# A nanobody against Enhancer of rudimentary homolog from Naegleria

An arginine on a helix of Enhancer of rudimentary homolog, from Naegleria, was the landmark of this binding site. It offered a charged tip and a long hydrocarbon stem, beside a patch of nonpolar residues bordered by aspartates and polar loops.

Target sequence: MSKGHSILLVQFEKSAQSRTYFDYESVSEMADGVCKLFERSLKKINSSKSKVQYSVADLHDWIDRLTDITCLTFKDAAYIPHDRDWIKKTVYNHLKKTVEKANKSNNNNN

Starting nanobody sequence: QVQLVESGGGPVEAGGSLRLSCAASGRDASFYNYAWFRQAPGKEREFLSVLRWTTGSTSIADSVKGRFTMSRDPAKITVYLQMNGLKPEDTAVYYCAAIAFFQFSPNPRPSDMNDWGQGTQVTVSS

Structure prediction before any mutation:
């Protein structure tokens, strides 16, 4: 198992039937995966066809509403568990890096 | 989608108090925030209060500030409206409503709500 391989364990609702997992090749891919799950949930809840705008605060609010969420990262031949607050910080940092990368690409203007 | 059931309405004398309850159920009920509105005869629905479910923080309409307080039971998906110092002009049907967590506003419009309860009548006699 490669360094940074991540397993995201999620329980969306109080029912145990809502338990699932996702695996990712890196922490960065796990963070992107969380954002995609969030966006899919927004579409499910949204009664309007209007474009959904959201903030990091909305994403963190969504994470706090999940019954359970844990991330296991592979390091030194073992999986290390990370809690909800670590996941929130990791996703925030990922979004920040994504914006910085997009701004650098725009400045180089293809 | 959530199902909302209001209770606790009824007749009350001016200066009295009532506590309204709204029980939310259904899949995804934890992904909503909750609000109280009222509708007096011949008038449009009036915003009273909204509560952010995860924190319990509230926003209260100026017209009822100091008299009405919104709260929640974090052990179950239930919100309350405590109404004190009731006046005859508070006579209305009181509605519980749900708004998606990502559409939260401290002064939401009726058109922003995803789901409504059936309402409970409050009648304040002089």

Numbering runs sequentially along each chain and follows no antibody scheme. All structures here were computed, and every effect on binding was inferred from those models rather than measured.

The arginine was the target's Arg65. In the starting model, the nanobody's CDR1 and CDR2 loops gathered around it, while Phe31 of CDR1 and Phe101 and Phe102 of CDR3 covered the neighboring patch. Each candidate made one substitution in the running best and was compared with it.

## The charged rim and the nonpolar patch

The first candidate changed arginine 27 to glycine in CDR1, and predicted affinity increased. Arg27 had rested against the target's Glu13 but also lay near the like-charged Lys44, whereas glycine only grazed Glu13. The binder's Asp28 lost both its salt bridge with Lys44 and its unfavorable approach to Glu13. Relief of repulsion may have outweighed the lost contacts, and Gly27 was carried forward.

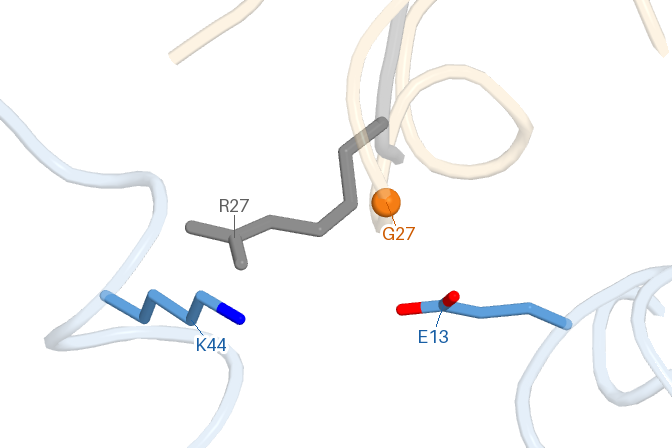
Arginine 27 to glycine near the target's Glu13 and Lys44, with the old side chain gray, the new one orange and target residues blue. These views use one predicted model apiece and draw its polar contacts as dashes; the text counts only contacts that most of the models share.

With phenylalanine 31 to tyrosine, predicted affinity fell sharply. The original ring had nestled among the target's Ile45, Trp62, Arg65 and Leu66, and the variant could not be placed reliably. Burying a hydroxyl without a partner is costly, which may explain the loss.

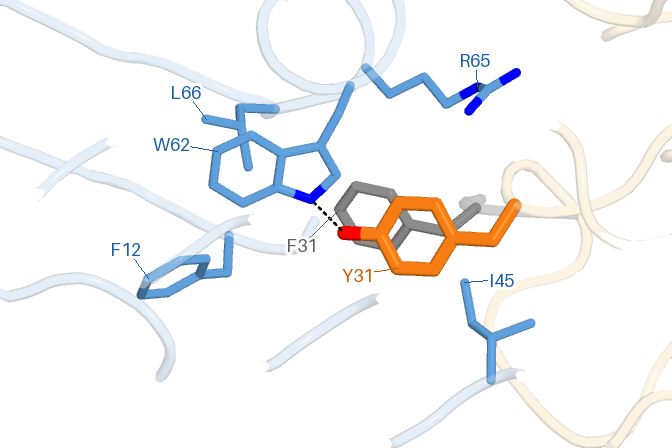
Phenylalanine 31 to tyrosine, with the target's Ile45, Trp62, Arg65 and Leu66.

Phenylalanine 101 to tyrosine, in CDR3, also scored far below the running best. Phe101 had occupied the center of the site, against the target's Phe38, Leu42, Ile45, Asp58, Asp61, Trp62 and Arg65. No dependable complex emerged, suggesting little room for an added oxygen.

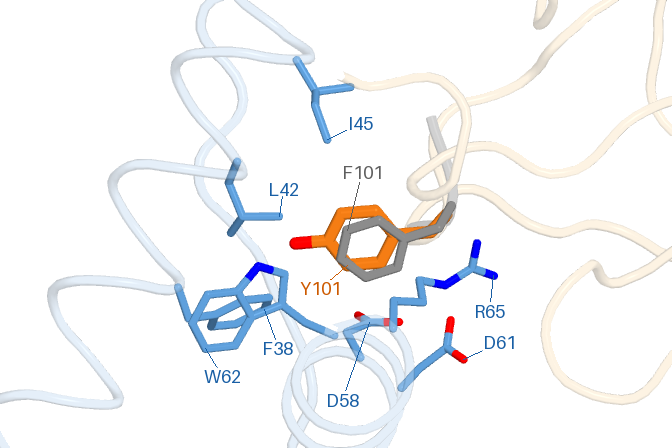
Phenylalanine 101 to tyrosine, with the target's Phe38, Leu42, Ile45 and Trp62.

The predicted effect of phenylalanine 102 to tyrosine was strongly negative. Phe102 had lain against the target's Leu42, Ile45, Asn46 and Asp58, while the variant's placement was uncertain. This position, too, appeared to prefer a nonpolar tip.

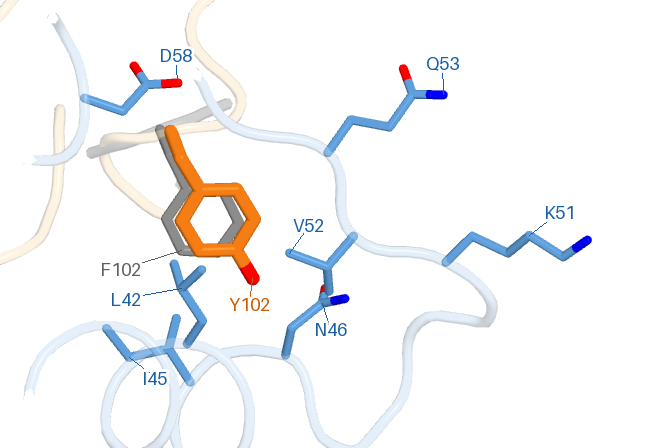
Phenylalanine 102 to tyrosine, with the target's Leu42, Ile45, Asn46 and Asp58.

Back in CDR1, aspartate 28 to methionine was predicted to bind more tightly. Once Gly27 was present, the aspartate had only brushed the target's Glu13, Lys44 and Ile45. Methionine settled against Ile45, plausibly trading an idle charge for useful nonpolar contact. Met28 joined the running best.

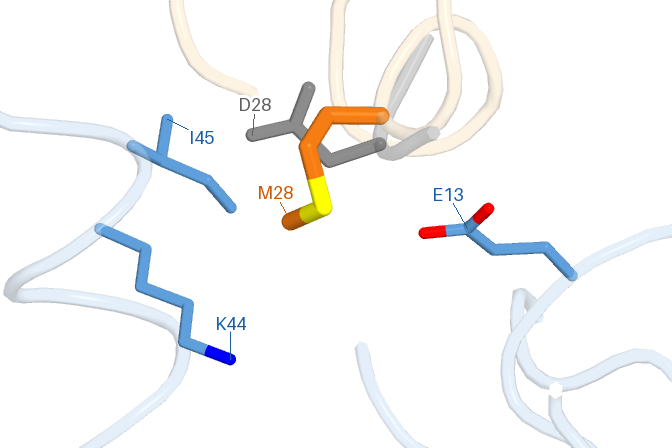
Aspartate 28 to methionine, with the target's Glu13, Lys44 and Ile45.

## Around Asp61, Arg65 and Ile45

Changing threonine 54 to valine in CDR2 lowered predicted affinity greatly. Threonine had hydrogen-bonded to the target's Asp61 and leaned on Arg65. Valine, similar in shape but lacking the hydroxyl, kept only the Arg65 contact. The hydroxyl therefore seemed important, and a new hydrogen bond from the binder's Asn114 to the target's Asn46 did not compensate.

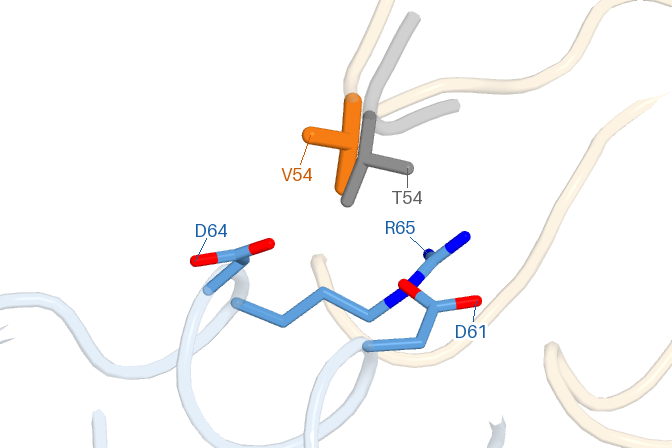
Threonine 54 to valine, with the target's Asp61 and Arg65.

Phenylalanine 31 to proline scored far below the running best, and no trustworthy arrangement was found. Proline probably could not fill the space between the target's Ile45 and Trp62, and it may also have bent CDR1.

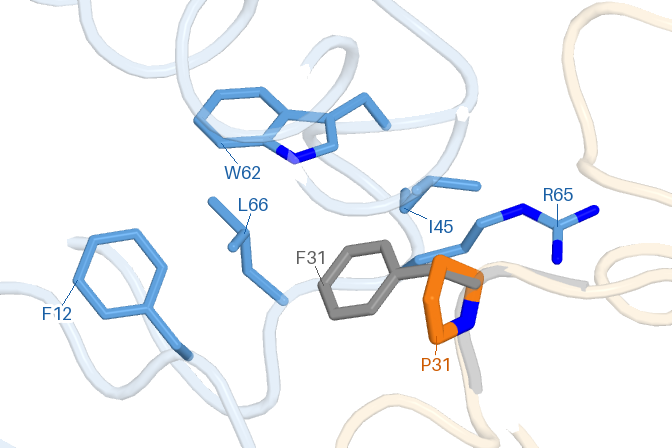
Phenylalanine 31 to proline, laid onto the earlier design's pose, with the target's Ile45, Trp62 and Leu66.

Phenylalanine 102 to methionine left predicted affinity essentially unchanged. Methionine preserved the contacts with the target's Leu42, Ile45 and Asn46 but not Val52, and the binder's Asn114 gained a hydrogen bond to Asn46. A flexible nonpolar chain could apparently stand in for the ring, although the running best kept Phe102.

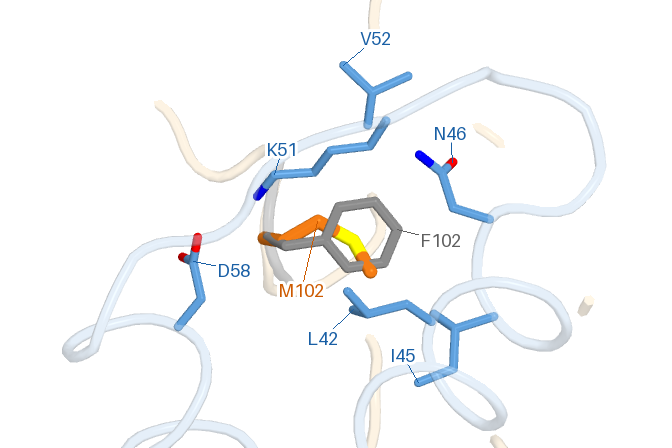
Phenylalanine 102 to methionine, with the target's Leu42, Ile45, Asn46 and Val52.

Threonine 54 to tryptophan was predicted to bind much more weakly and gave no convincing complex. Like valine, it removed the hydroxyl that had met the target's Asp61, and its bulk may have added crowding.

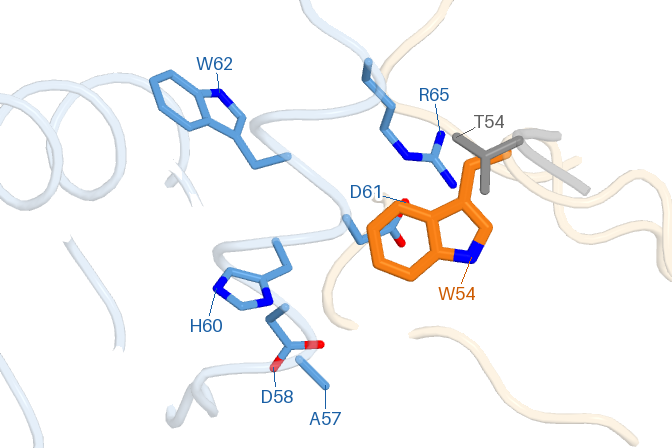
Threonine 54 to tryptophan, laid onto the earlier design's pose, with the target's Asp61 and Arg65.

Next door, tryptophan 53 to glutamate scored about level with the running best and was not adopted. Both side chains merely skimmed the target's Arg65. The new negative charge formed no salt bridge, presumably because it was poorly placed to do so.

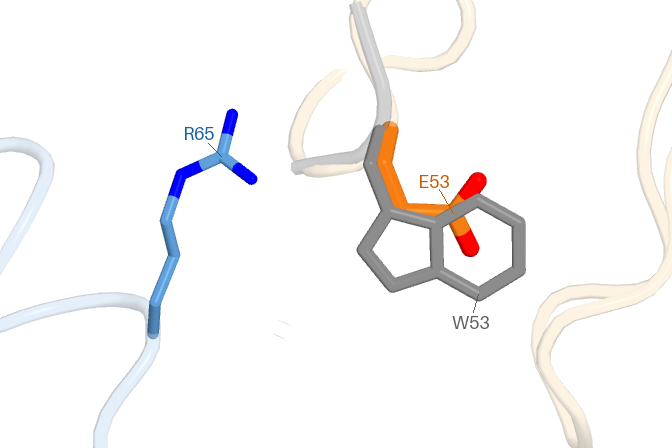
Tryptophan 53 to glutamate, with the target's Arg65.

Phenylalanine 101 to tyrosine was tried again, now alongside Met28, and predicted affinity again dropped steeply. The variant still lacked a reliable placement, so the added contact at the rim had evidently not made the center more tolerant.

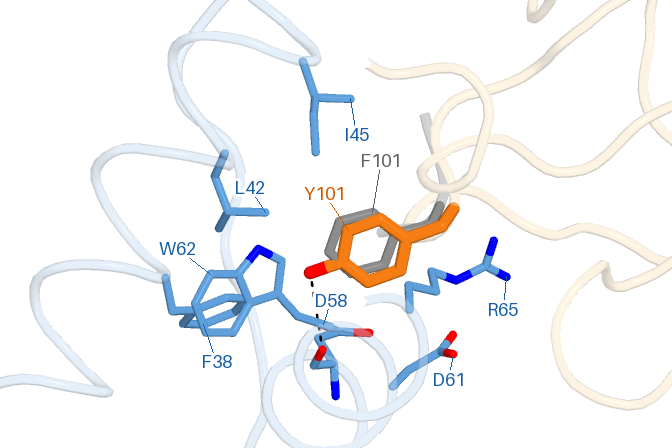
Phenylalanine 101 to tyrosine in the Met28 background, with the target's Phe38, Leu42, Ile45 and Trp62.

For asparagine 33 to threonine in CDR1, the predicted effect was strongly negative. Asn33 had hydrogen-bonded to the target's Arg65, and the variant could not be modelled with confidence. Threonine's branched side chain may have held its oxygen too near the backbone to reach the arginine.

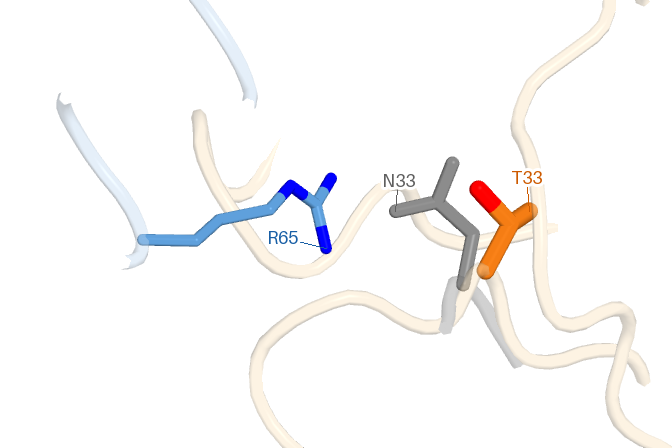
Asparagine 33 to threonine, laid onto the earlier design's pose, with the target's Arg65.

Methionine 28 to proline brought a large decrease in predicted affinity, with no credible binding geometry. Besides removing the chain that had touched the target's Ile45, proline may have restricted the loop's shape.

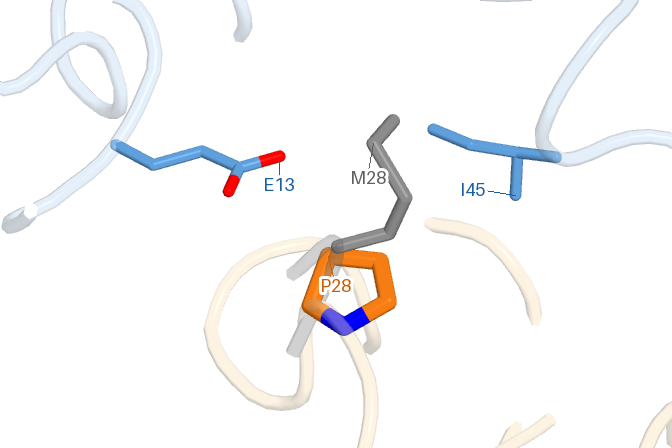
Methionine 28 to proline, with the target's Glu13 and Ile45.

## The floor of the patch and the adjoining arginine

Phenylalanine 31 to leucine was predicted to bind more weakly. Leucine still met the target's Ile45, Trp62 and Arg65 but no longer reached Leu66. New contacts from the binder's Met28 to the target's Lys44, and from the binder's Ala100 to Ile45, did not make up the difference. The loss was milder than with tyrosine or proline, consistent with a nonpolar pocket best filled by phenylalanine.

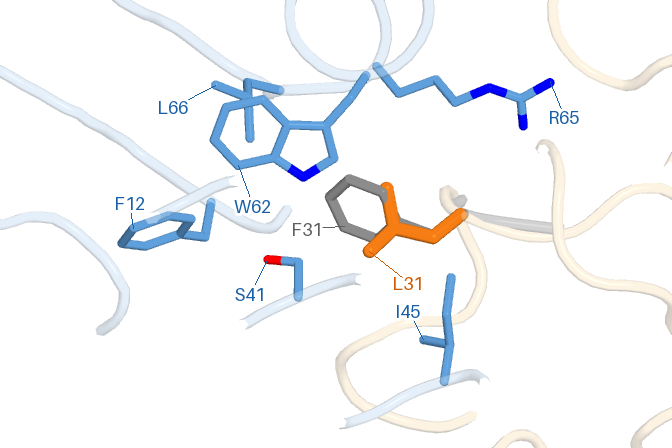
Phenylalanine 31 to leucine, with the target's Ile45, Trp62, Arg65 and Leu66.

Phenylalanine 101 to leucine scored far below the running best and left the complex poorly defined. Nonpolar character alone seemed insufficient here, perhaps because only a broad, flat ring could span the surface from the target's Leu42 to Trp62.

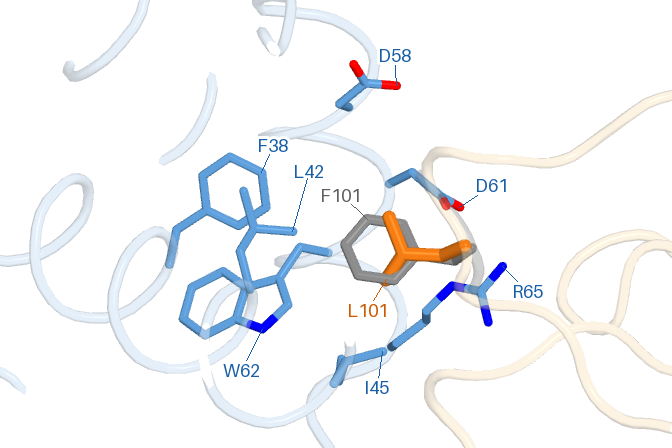
Phenylalanine 101 to leucine, with the target's Phe38, Leu42, Ile45 and Trp62.

Predicted affinity decreased with phenylalanine 102 to leucine. The side chain kept the target's Leu42 and Val52 but exchanged Ile45 and Asn46 for Tyr54 and Asp58, while the binder's Phe101 lost touch with Asp58 and Asp61. Since methionine had retained Ile45 and Asn46 at no apparent cost, leucine's shorter, branched shape may have been the problem.

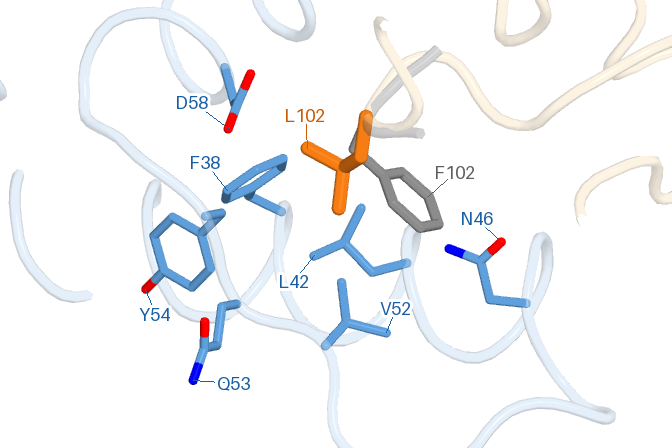
Phenylalanine 102 to leucine, with the target's Leu42, Val52, Tyr54 and Asp58.

Asparagine 33 to aspartate scored above the running best. The hydrogen bond to the target's Arg65 became a salt bridge. Unlike threonine, aspartate preserved asparagine's shape and reach, which probably put its charge just where the arginine could use it. Asp33 was carried forward.

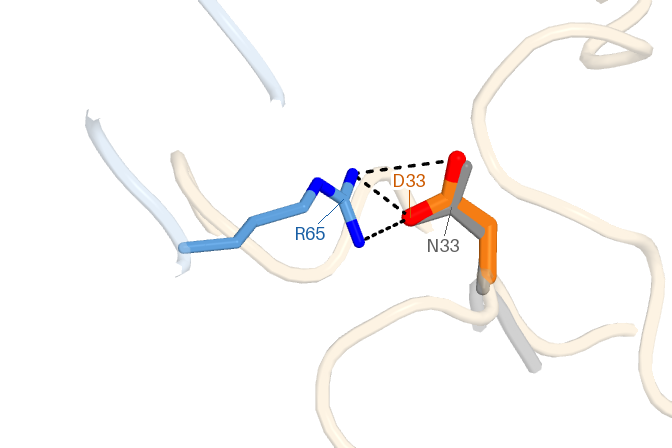
Asparagine 33 to aspartate, with the target's Arg65.

Phenylalanine 101 to proline was predicted to bind far more weakly. Proline touched only the target's Ile45, giving up Leu42, Asp58, Asp61, Trp62 and Arg65. The binder's Met28 and Phe31 also left Ile45, and its Tyr32 lost a hydrogen bond to that residue's backbone. Although Phe31 gained a backbone hydrogen bond to Arg65 and Phe102 reached the target's Phe38, the central ring appeared necessary to hold its neighbors in place.

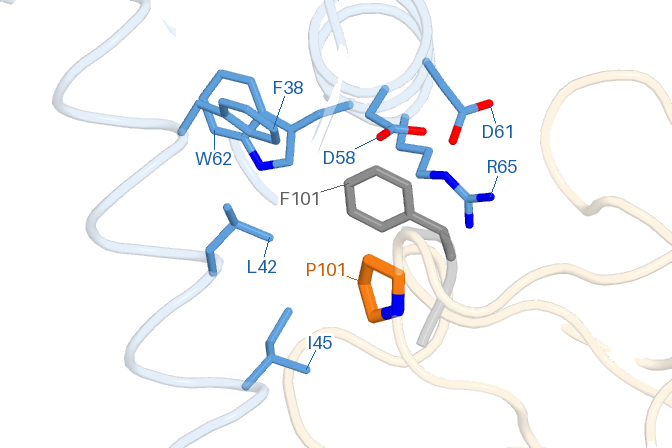
Phenylalanine 101 to proline, with the target's Leu42, Ile45, Trp62 and Arg65.

Phenylalanine 31 to proline, repeated with Asp33 present, again had a strongly negative predicted effect. Proline kept the target's Ile45 but lost Trp62, Arg65 and Leu66. The binder's Ser30 came to rest on Arg65, while its Met28 and Phe101 lost contact with Ile45 and its Tyr32 lost the hydrogen bond there. The disturbance thus seemed to spread well beyond the vacated pocket.

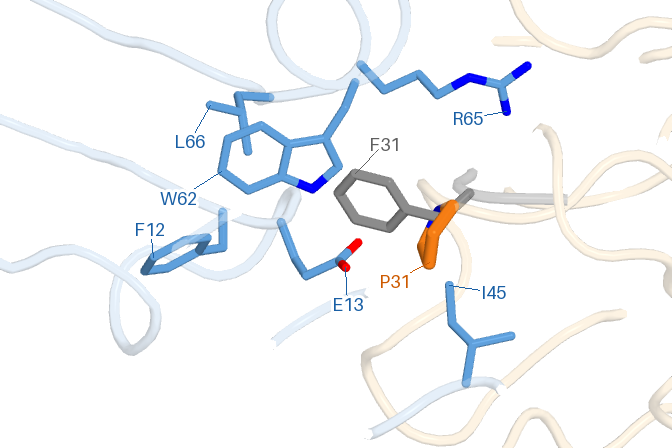
Phenylalanine 31 to proline in the Asp33 background, with the target's Ile45, Trp62, Arg65 and Leu66.

## The interface as a whole

The best design combined arginine 27 to glycine, aspartate 28 to methionine and asparagine 33 to aspartate, all in CDR1. Its predicted affinity was far above that of the starting nanobody, although the modelled interface was only moderately certain.

Final nanobody sequence: QVQLVESGGGPVEAGGSLRLSCAASGGMASFYDYAWFRQAPGKEREFLSVLRWTTGSTSIADSVKGRFTMSRDPAKITVYLQMNGLKPEDTAVYYCAAIAFFQFSPNPRPSDMNDWGQGTQVTVSS

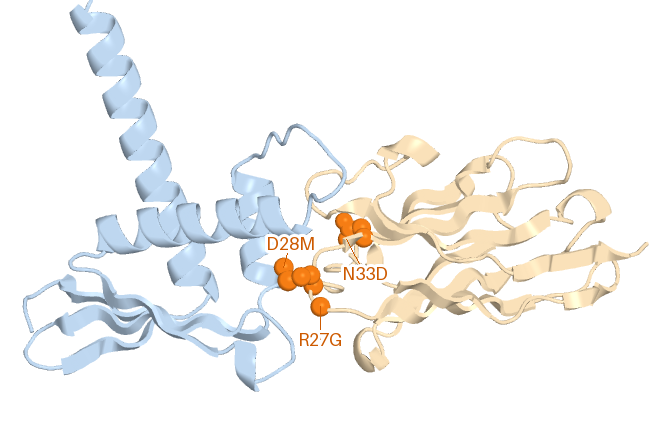
The final complex, with the target pale blue, the binder pale orange and side chains that differ from the start as orange spheres.

The predictions favored a nonpolar core over the target's Leu42, Ile45, Trp62 and Leu66. Binder positions 101 and 31 needed phenylalanine, while position 102 accepted phenylalanine or methionine. At the rim, the models preferred methionine at 28 against the target's Ile45, and glycine over arginine at 27 near Lys44.

Around the target's Arg65, the predictions favored aspartate at binder position 33, accompanied by backbone hydrogen bonds from Ser30 and Tyr32. The binder's Arg52, never varied, formed a salt bridge with the target's Asp61. Threonine was preferred at 54, though its hydrogen bond to Asp61 was absent from the final model, leaving the reason uncertain.

The predictions argued against tyrosine or leucine at any of the core phenylalanines, proline at 28, 31 or 101, threonine at 33, and valine or tryptophan at 54. They favored closely fitted nonpolar side chains in the center, with a negative charge placed where it could reach the target's arginine.